# Editing a minibinder against an HTH asnC-type domain-containing protein

Target sequence: MLDAVDRRLLALLQADARLGYLELGEAVGLSGPAAYQRVRKLEESGVLTGYHAAVRPGAVGRPLVAFLRVVPAAAADLRRIEETWRAMPEVAECHLLTGTVGYLVKLRLGEIVELEGHLDALRRSGCAVTVEIAVATPFERGAVPVA

Starting binder: RIVTIKRGGMTKREIDQEILEILKDYIGKSLLDLRYRKDKEKNEVIYRFQFEDELLTVIVDNN

Folding the sequences together gives this model.
């Protein structure tokens, strides 16, 4: 069960993962070592899954966002399809949805032309696929509300 | 519908941005297929965006 200190630590770390344990402790009313132990528990329990830098996709040549709506072939091995996407660095998200479509797959691409290859590969594997190209992305938010 | 973009000195990134502006006319429509091809005789690049009931052709004129 997460208490208020745990939630505060998660909020602080999601906003700035470079905060040290002394700084974290001061923010939540703990010593540095006590804050360290709390964060270690969050890590060990799997509540805090990791630390990552945030990168502007366009600055690294990946400005395009597109979504694939994929209906797997009737005999498809869904675990195998999911593992194929997991191995593709351009696949940012993969969701299995209610409704008739099946999967929603988010791509970060460098160029529009890259979509052709993804469509061809899925069609060769027997999947039905449609594409939604993001003409704009007003915002994306990685942080999870903890309150 | 056919739209021509004069390449001039634009990078591929800038061309894609022009295409995304055109695609704003297609908000709410699902893209069923995308075909890309170079026409060397006319010195053009051709994108075909197939929506359910409309084909958008974007021609990038490299002349």

All structures and changes in binding described here are computed predictions, not measurements.

## Round 1: L20Y/D33V/R35K

Binder Leu20 sat against target Leu64 and Ile112, while Asp33 formed a salt bridge with target Arg123, and Arg35 with target Glu116 and Asp120. The variant scored below the starting design, which remained the parent sequence. Tyr20 kept leucine's partners, but Val33 lost its bridge and Lys35 held only Asp120. Lost charge pairing may have contributed, though no edit was isolated.

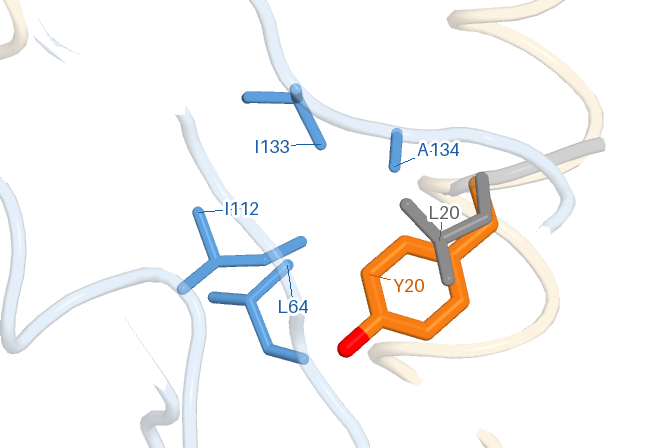
L20Y, with the old side chain gray, the new one orange, and target Leu64, Ile112, Ile133 and Ala134 blue. Each close-up shows one of several predicted models, with close polar atoms joined by dashes; a bond that most other predictions lack is treated as absent in the text.

## Round 2: I27K/D33S/F49I

The binder's loop residue Ile27 touched target Val135, Asp33 paired with target Arg123, and Phe49 in strand 3 met target Ile112. The ranking hardly moved, and the edits were dropped. Lys27 and Ile49 had no stable partners, and Ser33 only grazed the target. The contacts do not explain why these losses were tolerated.

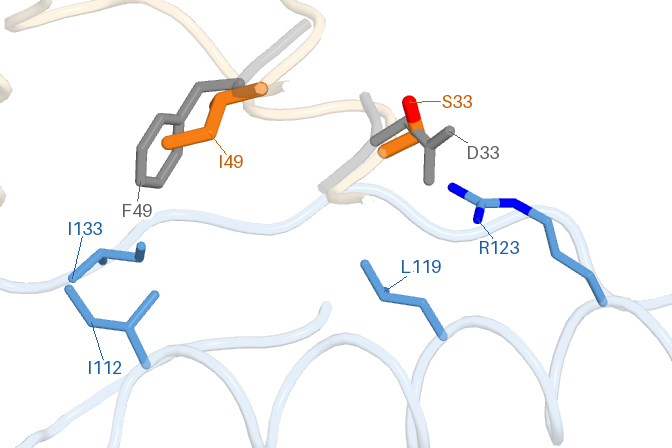
D33S and F49I with target Ile112, Leu119, Arg123 and Ile133.

## Round 3: K24M/L34P/R35K

On the binder, Lys24 touched target Val135, Leu34 lay against target Ile112 and Leu115, and Arg35 bridged target Glu116 and Asp120. This was a far poorer predicted binder, with no reliable bound arrangement. Proline lacks a backbone NH and may have distorted the binder's strand 2.

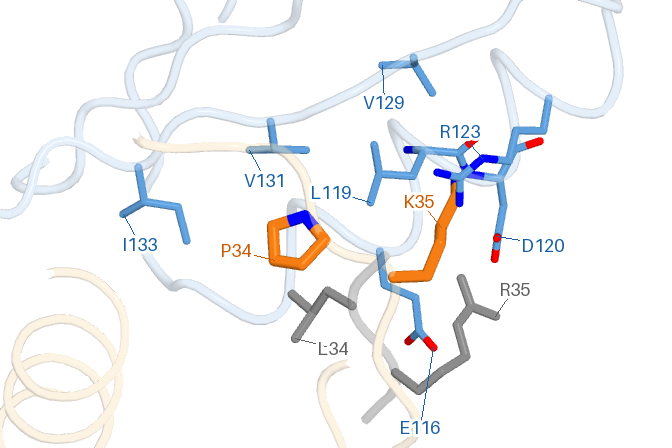
L34P and R35K overlaid on the parent's pose, near target Glu116, Leu119, Asp120 and Arg123.

## Round 4: Y36F

Binder Tyr36 rested on target Val113 and made a backbone hydrogen bond to target Glu116. The edit scored about level with the parent sequence and was not kept. Phe36 preserved both interactions, suggesting that the hydroxyl added little.

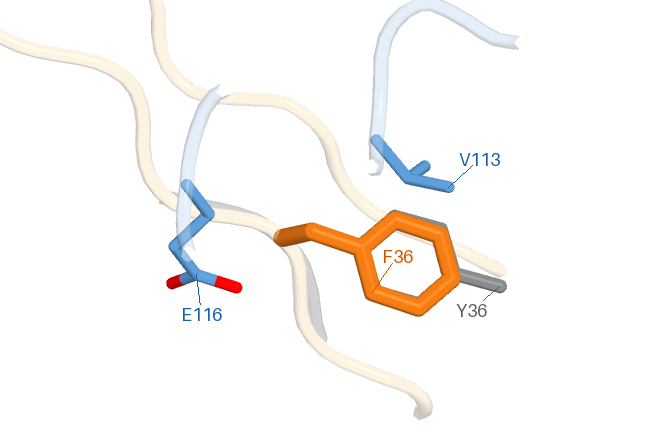
Y36F beside target Val113 and Glu116.

## Round 5: L31Q

Leu31, in the binder's strand 2, touched target Val131 and Ile133 and was hydrogen-bonded to Val131, backbone to backbone. The variant ranked about the same, so the parent sequence stayed. Gln31 lost Ile133 but kept both interactions with Val131, which may have been enough.

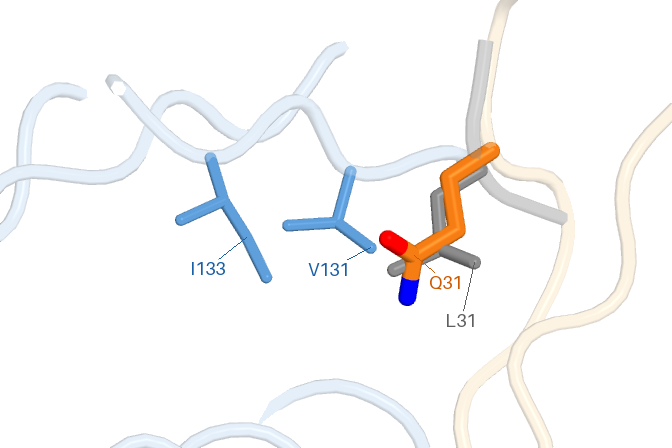
L31Q with target Val131 and Ile133.

## Round 6: I19T/L34M/F49R

Binder Ile19, Leu34 and Phe49 all converged on target Ile112. Replacing them gave a design that ranked far worse and could not be placed confidently on the target. Polar threonine and charged arginine probably suited this hydrophobic cluster badly, although the individual effects are unknown.

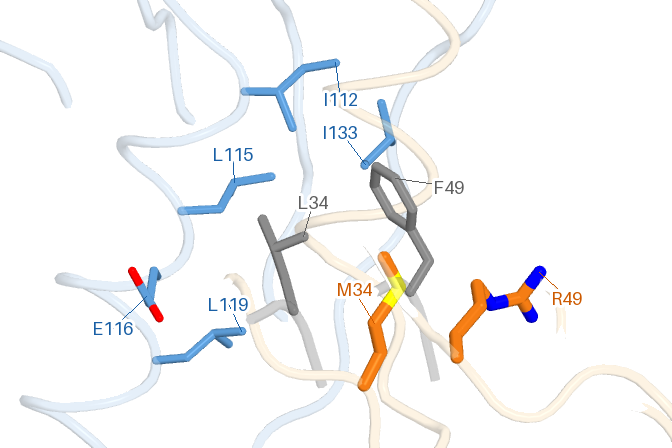
L34M and F49R overlaid on the parent's pose, near target Ile112, Leu115 and Glu116.

## Round 7: L31F

Binder Leu31 lay across target Val131 and Ile133. With phenylalanine there, the design was a far better predicted binder and became the parent sequence. Phe31 kept those contacts and the backbone bond while also reaching target Leu115, which binder Leu34 released. Binder Leu20 took over from Leu23 against Ile133. The larger ring likely filled the hydrophobic space between the target's strand and helix more completely.

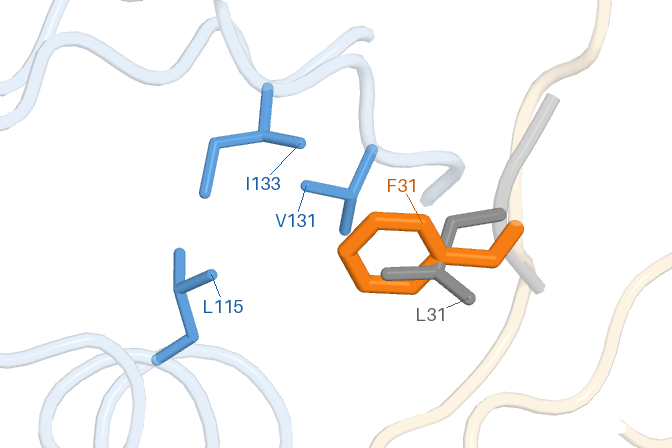
L31F among target Leu115, Val131 and Ile133.

## Round 8: L34F

Binder Leu34 now touched only target Ile112. The edit scored far below the parent sequence. Phe34 added target Val113, Leu115 and Glu116, but binder Leu20 lost target Ile133, and binder Ser30 lost its hydrogen bond to target Glu132. In this sequence, the ring may have shifted the binder away from the target's strand.

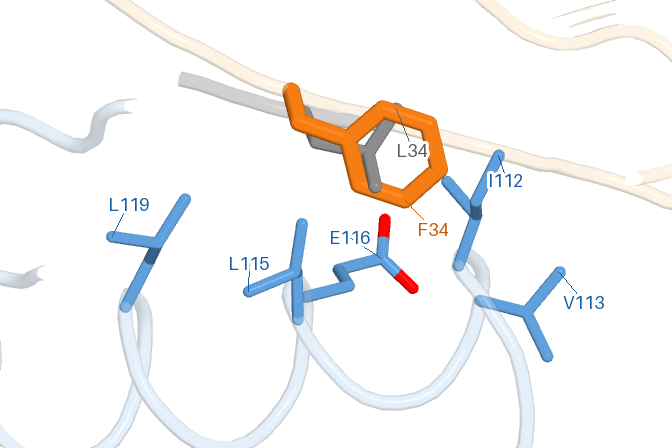
L34F with target Ile112, Val113, Leu115 and Glu116.

## Round 9: L23N/R35V/F49V

Binder Leu23 skimmed target Ile133 and Val135, Arg35 paired with target Asp120, and Phe49 touched target Ile112. The combination ranked far worse, and its placement was uncertain. Removing a salt bridge along with hydrophobic bulk may have undermined both interface and fold.

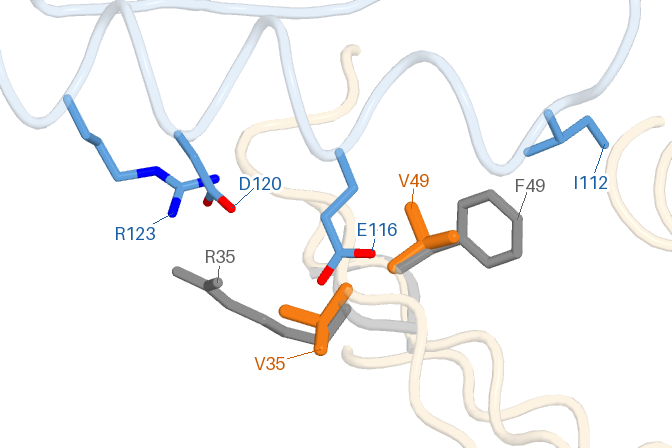
R35V and F49V with target Ile112, Glu116, Asp120 and Arg123.

## Round 10: Y36F

Binder Tyr36 still contacted target Val113 and Glu116. Predicted binding was essentially unchanged, and tyrosine stayed. Phe36 made the same contacts, again implying that the hydroxyl was dispensable.

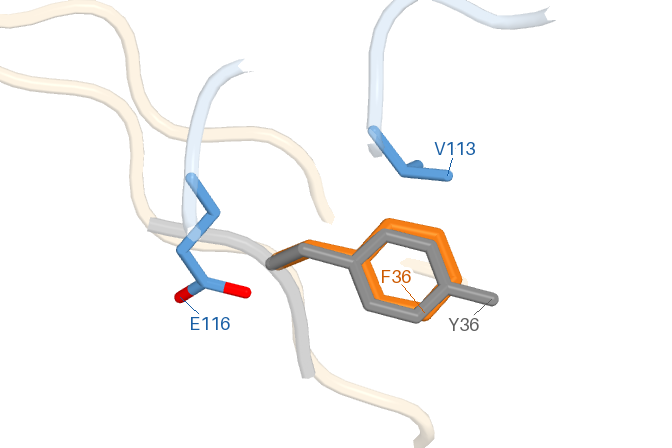
Y36F next to target Val113 and Glu116.

## Round 11: L20A

From the binder's helix, Leu20 reached target Leu64, Ile112 and Ile133. Alanine made a much poorer predicted binder. Ala20 merely brushed target Val135, and binder Phe31 lost target Leu115. The small methyl group probably left a gap in the hydrophobic interface.

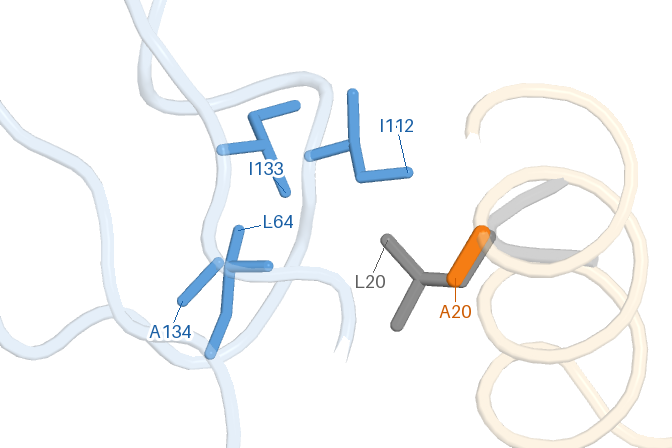
L20A with target Leu64, Ile112, Ile133 and Ala134.

## Round 12: F31M/D33N/Y47D

Binder Phe31 contacted target Leu115, Val131 and Ile133, Asp33 bridged target Arg123, and Tyr47 had no lasting target partner. The variant scored far below the parent sequence. Met31 lost Leu115, Asn33 made a hydrogen bond in place of the bridge, and Asp47 stayed off the target. Losing the ring at 31 plausibly hurt, and the charge at 47 may have disturbed the fold.

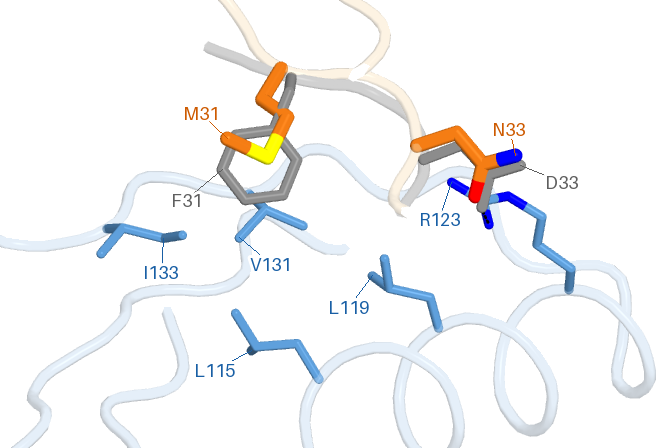
F31M and D33N with target Leu115, Arg123, Val131 and Ile133.

## Round 13: K12Q/F31L/L32N

Binder Lys12 grazed target Glu111, Phe31 spanned the target's helix and strand, and Leu32 touched target Thr130. This design ranked worse. Gln12 settled against Glu111 and Asn32 made a backbone hydrogen bond to target Arg123, but Leu31 held only target Val131. Undoing round 7 likely outweighed the new contacts.

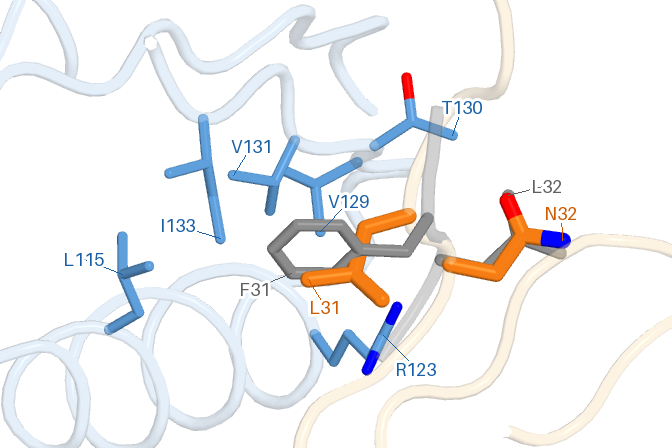
F31L and L32N with target Leu115, Arg123, Thr130, Val131 and Ile133.

## Round 14: R13Q/D33N/R35K

Binder Arg13 leaned on target Pro63, while Asp33 and Arg35 paired with target Arg123 and Asp120, respectively. The result roughly tied with the parent sequence and was not carried forward. Gln13 left Pro63, Asn33 hydrogen-bonded to Arg123, and Lys35 kept the Asp120 bridge. These polar positions appeared to tolerate modest changes.

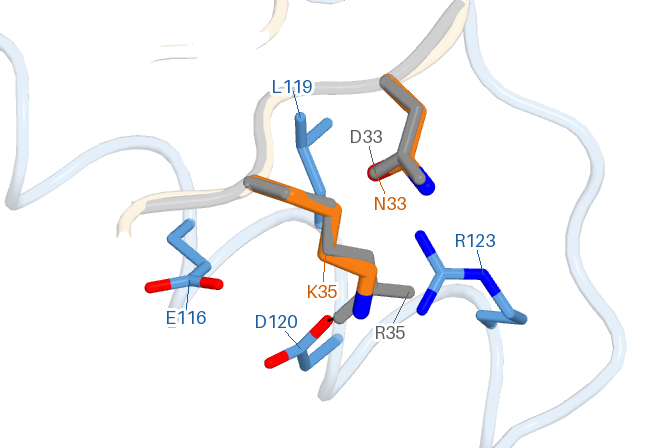
R35K and D33N with target Glu116, Leu119, Asp120 and Arg123.

## Round 15: K12N/L32S/L34F

Binder Lys12 lightly touched target Glu111, Leu32 met target Thr130, and Leu34 met target Ile112. The variant scored above the parent sequence and replaced it. Asn12 and Ser32 made only glancing contacts. Phe34 reached target Ile112, Val113, Leu115 and Glu116 as in round 8, this time without the losses elsewhere. The smaller Ser32 may have let the strand accommodate the ring, but its effect was not separated from that of Asn12.

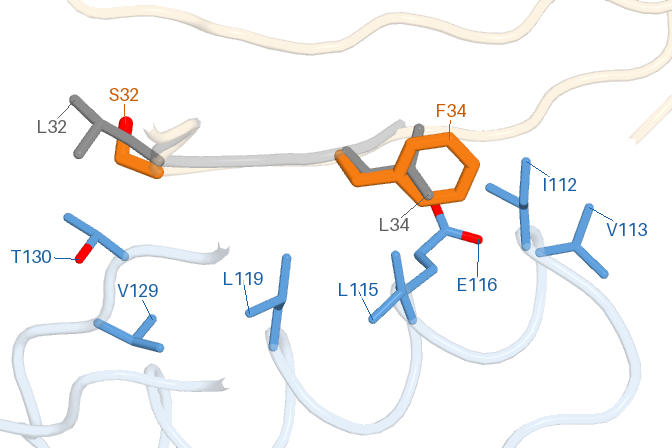
L34F and L32S with target Ile112, Val113, Leu115, Glu116 and Thr130.

## Round 16: Y36F/K42R/V45E

Binder Tyr36 contacted target Val113 and Glu116, whereas binder Lys42 and Val45 had no persistent target contacts. The edits gave a better predicted binder and were all kept. Phe36 retained tyrosine's interactions, and Arg42 and Glu45 gained none, so these contacts leave the improvement unexplained.

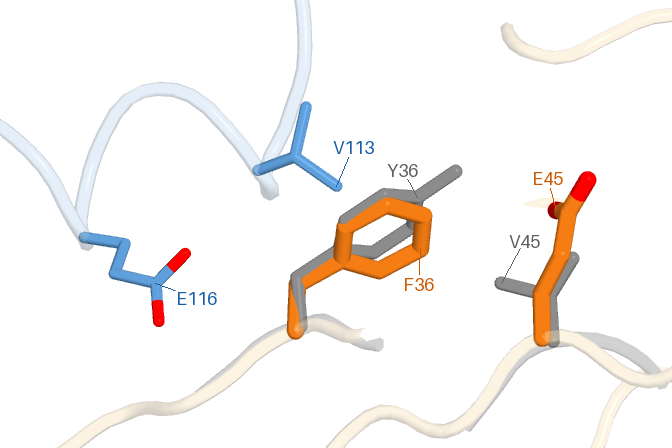
Y36F and V45E with target Val113 and Glu116.

## The best design

Carrying K12N/L31F/L32S/L34F/Y36F/K42R/V45E, the round 16 design ranked far better than the start and had a confidently predicted interface.

Final sequence: RIVTIKRGGMTNREIDQEILEILKDYIGKSFSDFRFRKDKERNEEIYRFQFEDELLTVIVDNN

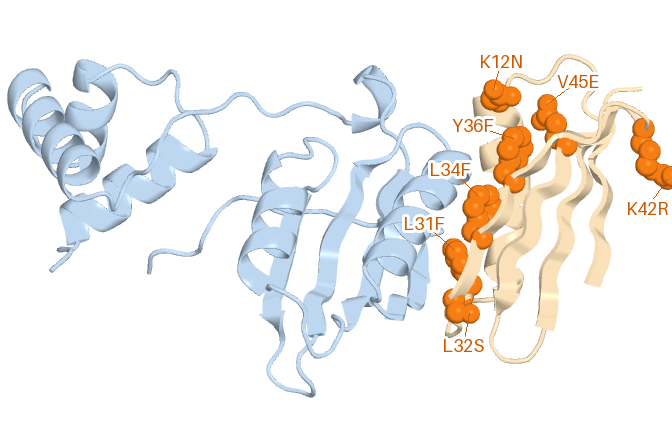
The final complex, with the target pale blue, the binder pale orange, and side chains that differ from the start as orange spheres.

## What this target wants from a binder

The predictions favored hydrophobic coverage of target Leu64, Ile112, Leu115, Val131 and Ile133. The clearest preferences were phenylalanine at binder position 31, with its backbone paired to target Val131, and leucine over alanine at 20. Binder Ile19, Phe34 and Phe49 surrounded target Ile112, although Phe34 was favored only alongside K12N/L32S. Either tyrosine or phenylalanine at 36 suited target Val113.

Binder Asp33 and Arg35 complemented target Arg123, Glu116 and Asp120, with asparagine and lysine tolerated in one combination. The predictions disfavored shrinking Leu20, as well as combinations that removed the ring at 31, put proline in strand 2, or brought polar and charged side chains into the cluster around target Ile112.